Minibinder substitutions against Sphingomonas CRISPR-associated protein Cas5

Target Cas5 sequence: MSFRLRVQGPRACFPRPEFRRDQISYDVIPPFVARAIFNAIYCRSAMRWHIDAIQVLNPIRFIEERSPNRRLLLAEPHYLIDGHFSVKANANAAQFTKMFLRNARRKQYAATPFLGMPEYSAEIDLIEEEDDLVAPLNMHPGSLDLGWLALDLEEGARPNMQYFRAIMEDGRISVPPLGSNALAC

Starting minibinder, 70 residues: MILDRDGKNRIAVERLISNKDLSKEEKLSAFILKFESIDTEFVKKLRKEFLKALGFTEEDYEKEKEKLIK

Predicted structure:
Amino acid sequence: MSFRLRVQGPRACFPRPEFRRDQISYDVIPPFVARAIFNAIYCRSAMRWHIDAIQVLNPIRFIEERSPNRRLLLAEPHYLIDGHFSVKANANAAQFTKMFLRNARRKQYAATPFLGMPEYSAEIDLIEEEDDLVAPLNMHPGSLDLGWLALDLEEGARPNMQYFRAIMEDGRISVPPLGSNALAC
Amino acid sequence: MILDRDGKNRIAVERLISNKDLSKEEKLSAFILKFESIDTEFVKKLRKEFLKALGFTEEDYEKEKEKLIK
């Protein structure tokens, strides 16, 4: 079963780690941050969220913040994020669905959601019907190469951030499963 | 001030060149990771400026790229 969230805010910062203390955002929300938003709504130890796709609804624009911190921020991030969860054996998937939907509908989250850093508030709307969407114009016609984007941490004895080449097709980024198209970092 | 991707990328390259936390070689690696897959004339211009500013050759760039992107 797939779930769709509309996620937006005035600003975001998803810092690229290769710039160390210079907080330079990725051009779009990375999937592992999108997963953290699903976790903030509802998560249990017997379940794991997976991000399937990210649709970028606004033009990709940036703000230079020089004080108090030197940051390159995303301006007006606005996304549709598709995700699903997997469950461990004998876990009650129907109960997890019920609790996720309840928390998402009531906007009563297990943790405070944010866009990269806690100071950048995330506004979340659960999308349950197609007519709940304002059918947006395709703000990103064609293909846009966004470069290497952080995907997620692989589970195991040595969790490492995996990366994927994010190519946006008509505003949509298909997110690969963990362990495919990754750089060894 | 609101920037497009080219404006953001120019500032990012300027900050990378002047970054005091990174070695010259780490700066090259960071540039490659951010920009190697982006094939626009603006980014090609930024690459030339970056390599000149740090004293790298195109050969240095290609060798490091091969090490990072396997």

On Cas5, the site includes a hydrophobic patch at Phe62 and Leu72, bordered by acidic Asp27 and Glu64, which receives the binder's N-terminal loop and helix 1. Binder helix 2 lies against the target's Arg16 to Arg20 stretch, and the following loop reaches target Trp148 and Arg165.

All structures and binding effects here are computed, not measured. Each design is made from the current lead, the best sequence up to that point, and compared with it.

Design 1. In terms of predicted binding, Leu22→Phe is neither a gain nor a loss relative to the starting sequence. The leucine, in the loop before helix 2, rests on target Arg20. Phenylalanine also reaches target Phe19, but the added aromatic contact brings no evident benefit, and Leu22 stays.

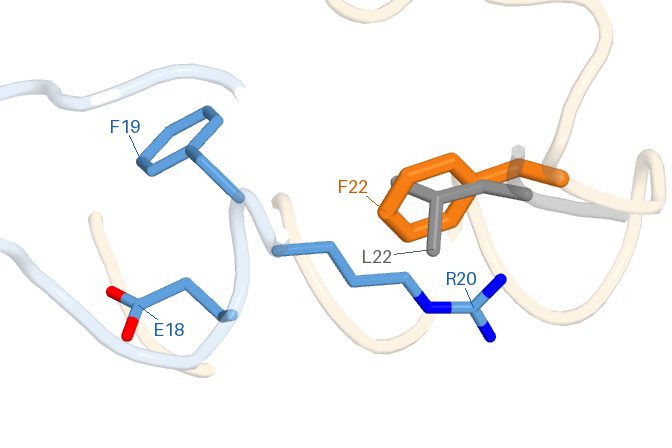
Leu22→Phe, with the old side chain in gray, the new one in orange and target Glu18, Phe19 and Arg20 in blue. Only one of the repeated predictions is pictured each time, with dashes for its possible hydrogen bonds; only those that persist from model to model count as bonds in the text.

Design 2. When Arg5→Gln is introduced, the modelled complex is weaker. In helix 1, arginine forms a salt bridge with target Asp27 and lies against Phe62, whereas neutral glutamine only grazes this surface. Binder Lys8 also loses its hydrogen bond to the backbone of target Ser25. The missing charge pair is the likely cause.

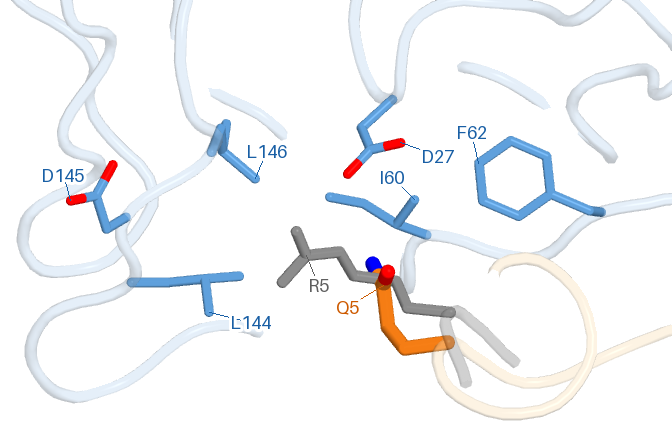
Arg5→Gln beside target Asp27, Ile60 and Phe62.

Design 3. For Arg5→His, the model predicts severely impaired binding. Histidine touches target Ile60 but, being shorter and mostly uncharged, does not replace the bridge to Asp27. Binder Leu3 also loses its packing against target Phe62, suggesting that Arg5 helps seat its neighbors. The arginine is kept.

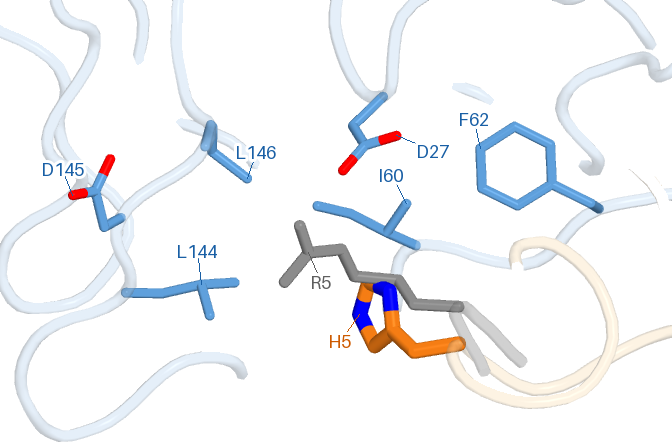
Arg5→His with target Asp27, Ile60 and Phe62.

Design 4. Leu3→Ala/Arg5→Lys/Arg15→His/Ile38→Val is a large step backward in predicted binding. In the current lead, Leu3 lies on target Phe62, Arg5 and Arg15 pair with target Asp27 and Glu64, and Ile38 skims target Asp145. The variant cannot be placed reliably, so its contacts are unknown and no single substitution can be blamed.

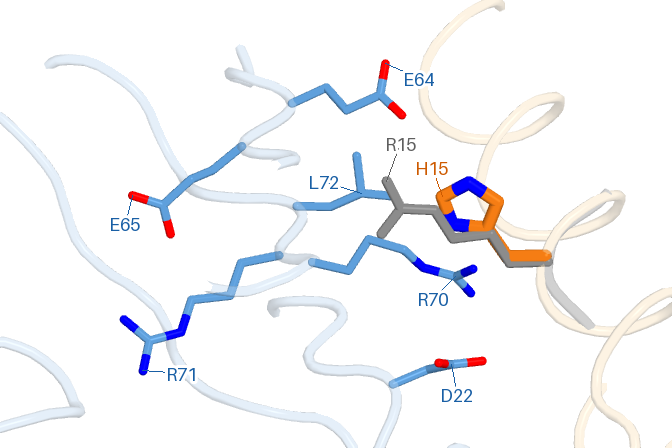
Arg15→His, with the variant laid onto the earlier design's pose, near target Asp22, Glu64 and Arg70.

Design 5. With Glu26→Lys, the computed complex is about as tight as before. The helix 2 glutamate forms a salt bridge with target Arg20, while lysine finds no lasting partner. This bridge appears dispensable, since even a charge reversal is tolerated. The starting sequence remains the current lead.

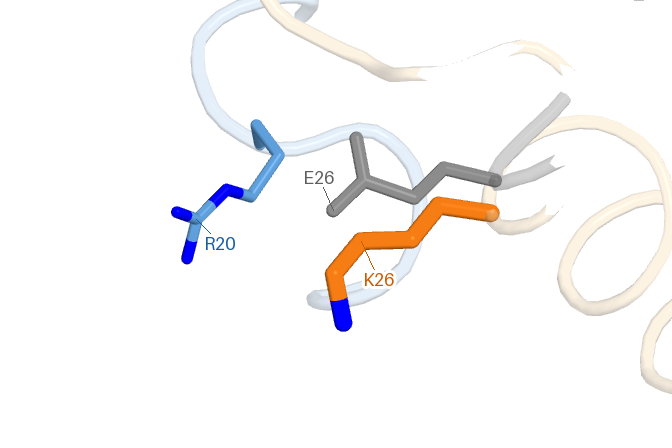
Glu26→Lys next to target Arg20.

Design 6. The model output for Ser37→Thr is improved binding. Serine, in the loop after helix 2, touches target Arg165. Threonine keeps that contact, hydrogen-bonds to target Asp145 and fits against Asp145 and Gly147. Its extra methyl group may both fill space and orient the hydroxyl. This design becomes the current lead.

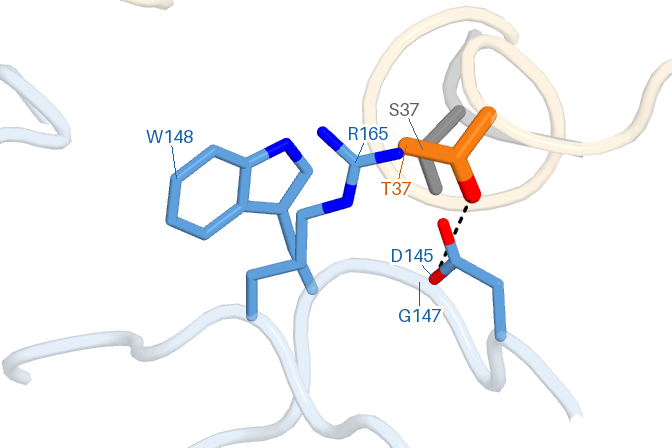
Ser37→Thr among target Asp145, Gly147, Trp148 and Arg165.

Design 7. Leu22→Phe, now alongside Thr37, neither raises nor lowers predicted binding. The ring again adds target Phe19 to the existing Arg20 contact. Elsewhere, binder Arg5 gains packing while Thr37 loses touch with target Gly147, so small shifts may cancel. The substitution is not carried forward.

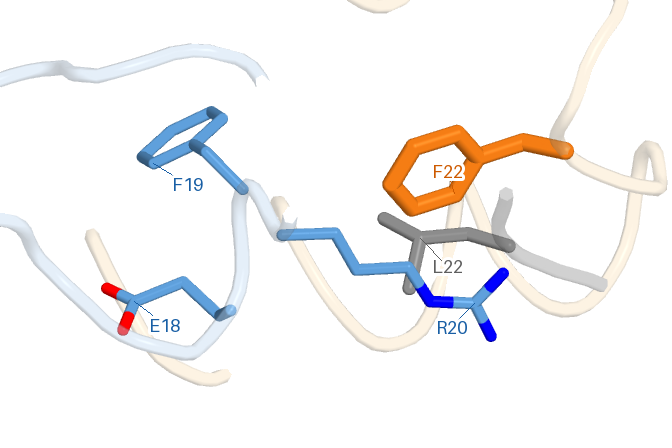
Leu22→Phe beside target Glu18, Phe19 and Arg20.

Design 8. When Lys8→Met is introduced, the predicted complex is tighter. The helix 1 lysine bridges to target Asp27, hydrogen-bonds to the Ser25 backbone and touches Phe62. Methionine gives up the polar bonds and lies against both Phe62 and Leu72. A flexible nonpolar chain probably suits this patch better than a charge that must shed water. Met8 joins Thr37 in the current lead.

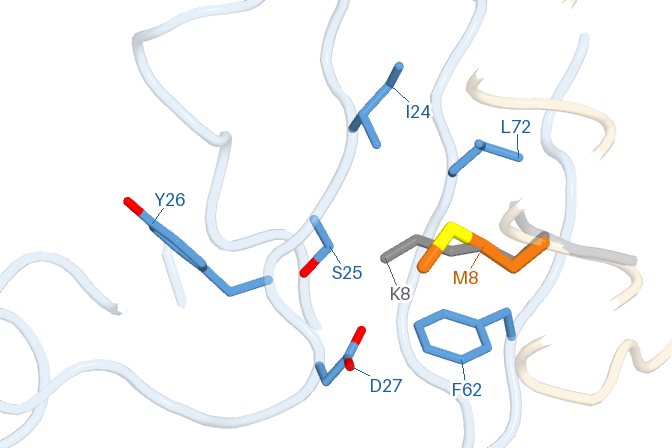
Lys8→Met with target Ser25, Asp27, Phe62 and Leu72.

Design 9. For Leu22→Phe on the Met8 background, the model gives essentially unaltered binding. Phenylalanine once more spans target Phe19 and Arg20, where leucine meets only Arg20. A wider contact is not necessarily a more favorable one, and the current lead stands.

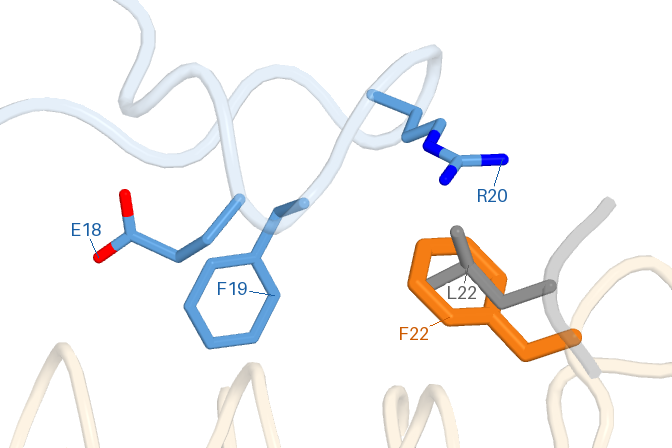
Leu22→Phe near target Glu18, Phe19 and Arg20.

Design 10. In terms of computed binding, Ile2→Met/Met8→Trp/Leu33→Phe/Glu36→Met is a step backward. Met2 trades target Ile63 for Ala75, Trp8 spreads onto target Ile24, Ser25 and Leu73, and Phe33 in helix 2 adds target Trp148 and Cys185. However, Trp148 loses its hydrogen bond from binder Glu36 and its contact with binder Ile69. Crowding by the larger rings is possible, but the substitutions cannot be separated.

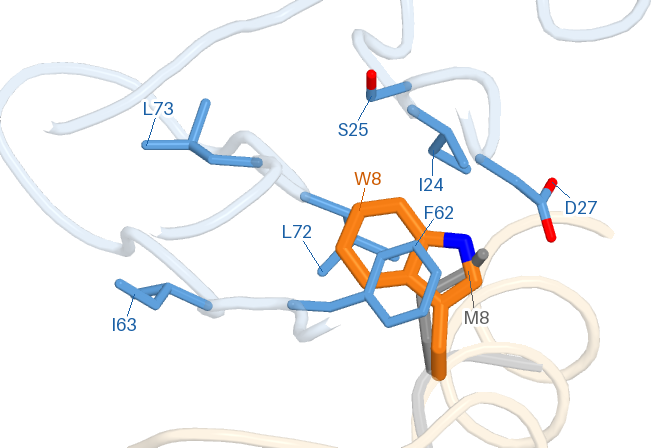
Met8→Trp among target Ile24, Ser25, Phe62, Leu72 and Leu73.

Design 11. With Leu3→Ile, the modelled complex is no different in strength. Either residue in this N-terminal loop position rests on target Phe62 and makes a backbone-to-backbone hydrogen bond with it. The branching of the side chain seems to matter little, and Leu3 stays.

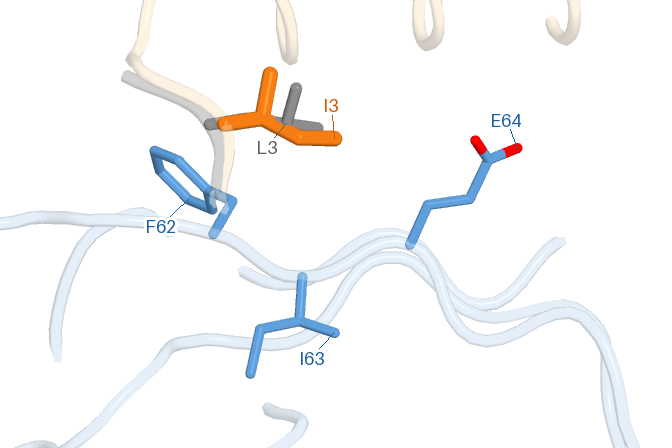
Leu3→Ile alongside target Phe62, Ile63 and Glu64.

Design 12. The prediction for Lys34→Phe is impaired binding. The helix 2 lysine lies against target Arg16 and Phe19, close to the arginine's like charge. Phenylalanine keeps both contacts and removes that repulsion, so the contacts do not explain the loss. Lys34 is retained.

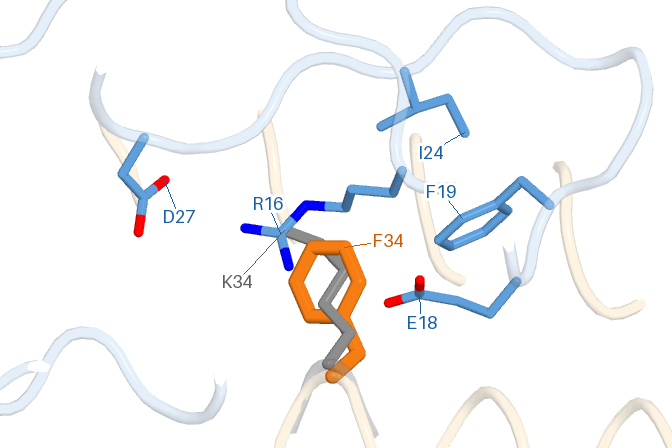
Lys34→Phe beside target Arg16, Glu18 and Phe19.

Design 13. Arg15→Asp is neither a gain nor a loss in expected binding. In helix 1, arginine pairs with target Glu64 but sits near positive Arg70. Aspartate pairs with Arg70 but sits near the target's negative Asp22. This mixed surface seems to offer either charge a similar compromise, and the current lead is unchanged.

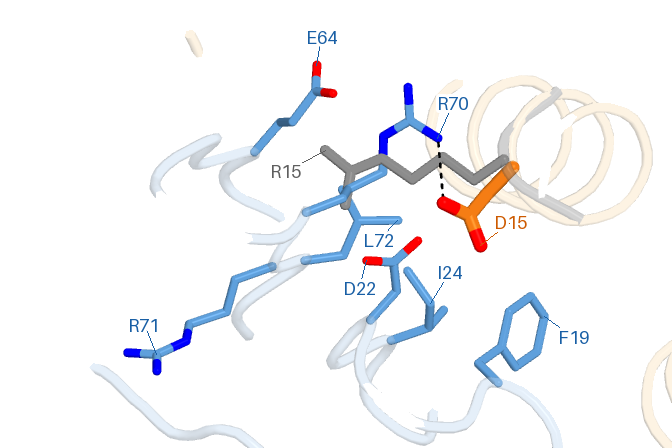
Arg15→Asp with target Asp22, Glu64 and Arg70.

Design 14. When Ile2→Leu/Ile11→Ala/Asp21→Glu/Lys34→His is introduced, the computed complex is weaker. Leu2 only brushes target Arg61 and Ile63, where isoleucine packs, and Ala11 keeps target Leu72 but loses Glu64. Glu21 preserves a salt bridge to target Arg21, and His34 gains a hydrogen bond to target Arg16. Thinner packing may outweigh that bond, though no substitution is tested alone.

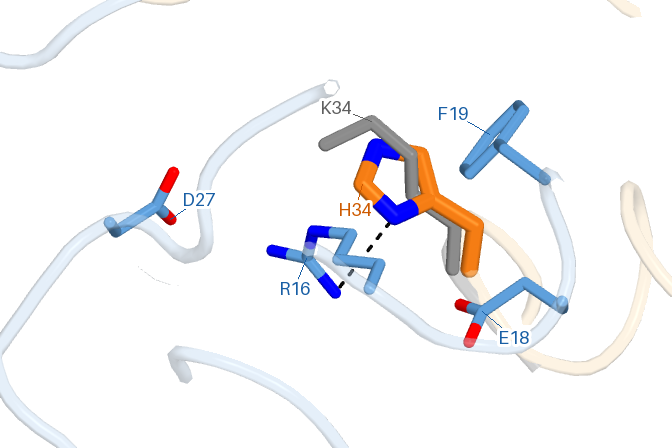
Lys34→His near target Arg16, Glu18 and Phe19.

Design 15. For Leu3→Met/Met8→Thr/Glu26→Asp/Ala30→Asn, the model gives greatly impaired binding. In the current lead, Leu3 and Met8 cover target Phe62, while Glu26 and Ala30 meet target Arg20 and Glu18. No dependable bound arrangement emerges for the variant, so disruption of the hydrophobic patch is only a guess.

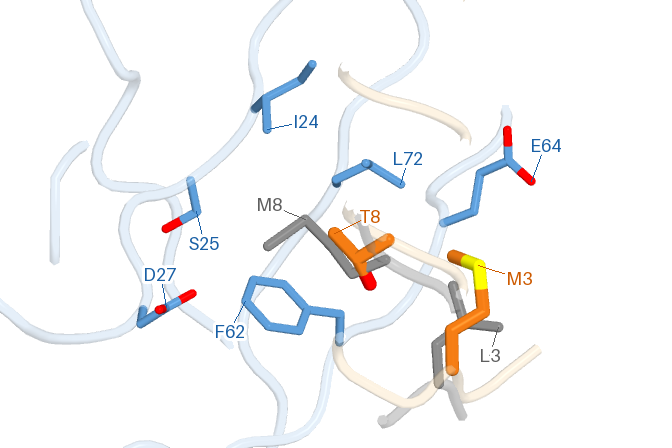
Leu3→Met/Met8→Thr with target Asp27, Phe62 and Leu72.

Design 16. In predicted binding, Leu3→Gly/Ile11→Phe/Ala12→Ile/Leu33→Met falls behind the current lead. Gly3 loses hold of target Phe62, whose backbone hydrogen bond passes to binder Ile2. Phe11 keeps the same partners, Ile12 adds target Phe19, Phe62 and Leu72, and Met33 gains a backbone hydrogen bond with target Trp148. The rearranged N-terminal loop may cost more than these additions return, and the set is dropped.

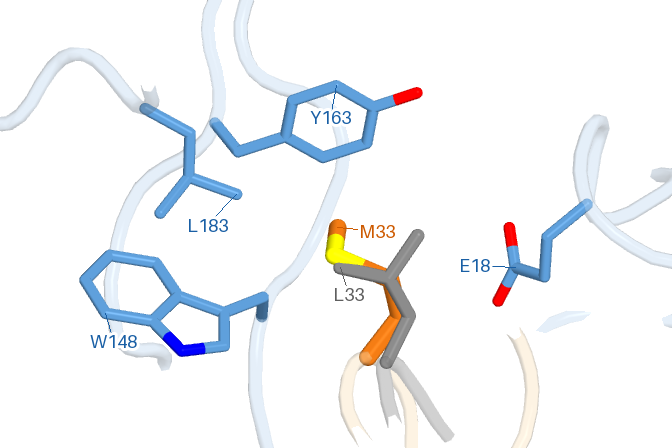
Leu33→Met among target Glu18, Trp148, Tyr163 and Leu183.

Design 17. With Leu22→Phe/Lys34→Met/Glu36→Asp/Ile69→Phe, the modelled complex is tighter. Met34 keeps lysine's contacts with target Arg16 and Phe19 without the charge repulsion, and Phe69 in helix 4 extends from target Trp148 to Leu183. Phe22 adds target Phe19, while the shorter Asp36 gives up the hydrogen bond to Trp148. Phe22 alone makes no difference in earlier designs, but the gain cannot be assigned to any one substitution. All four are carried forward.

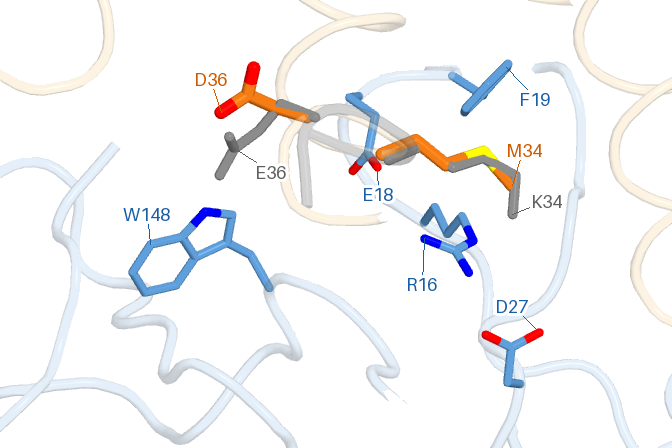
Lys34→Met/Glu36→Asp with target Arg16, Phe19 and Trp148.

Design 17 is the best overall, with far better predicted binding than the start and a confidently modelled interface. It carries Lys8→Met/Leu22→Phe/Lys34→Met/Glu36→Asp/Ser37→Thr/Ile69→Phe.

Final sequence: MILDRDGMNRIAVERLISNKDFSKEEKLSAFILMFDTIDTEFVKKLRKEFLKALGFTEEDYEKEKEKLFK

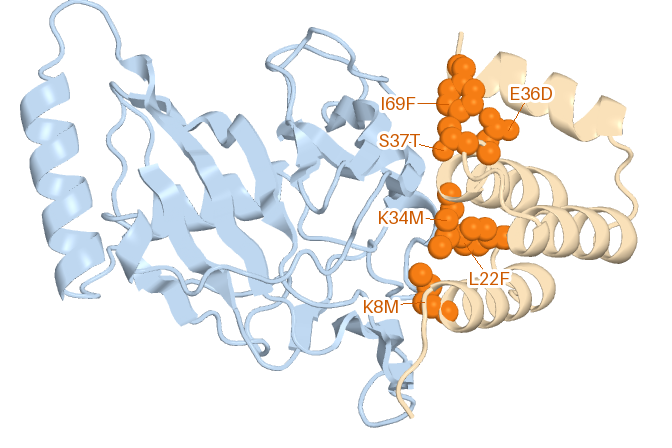
The whole final complex, with Cas5 in pale blue, the binder in pale orange and the side chains that differ from the start as orange spheres.

The predictions favor a binder that covers target Phe62 and Leu72 with nonpolar side chains: leucine or isoleucine at position 3, whose backbone also bonds to Phe62, and methionine at 8, with Ile11 alongside. They favor arginine at 5 to pair with target Asp27, and threonine at 37 to hydrogen-bond with target Asp145. Methionine at 34 against target Arg16 and Phe19, and phenylalanine at 69 against target Trp148 and Leu183, are supported only as part of a group.

Binder positions 15 and 26 tolerate charge reversal, and 22 accepts leucine or phenylalanine. The predictions argue against glutamine or histidine at 5 and phenylalanine at 34, and, less certainly, against shrinking Leu3 to alanine or glycine, which is seen only in combinations.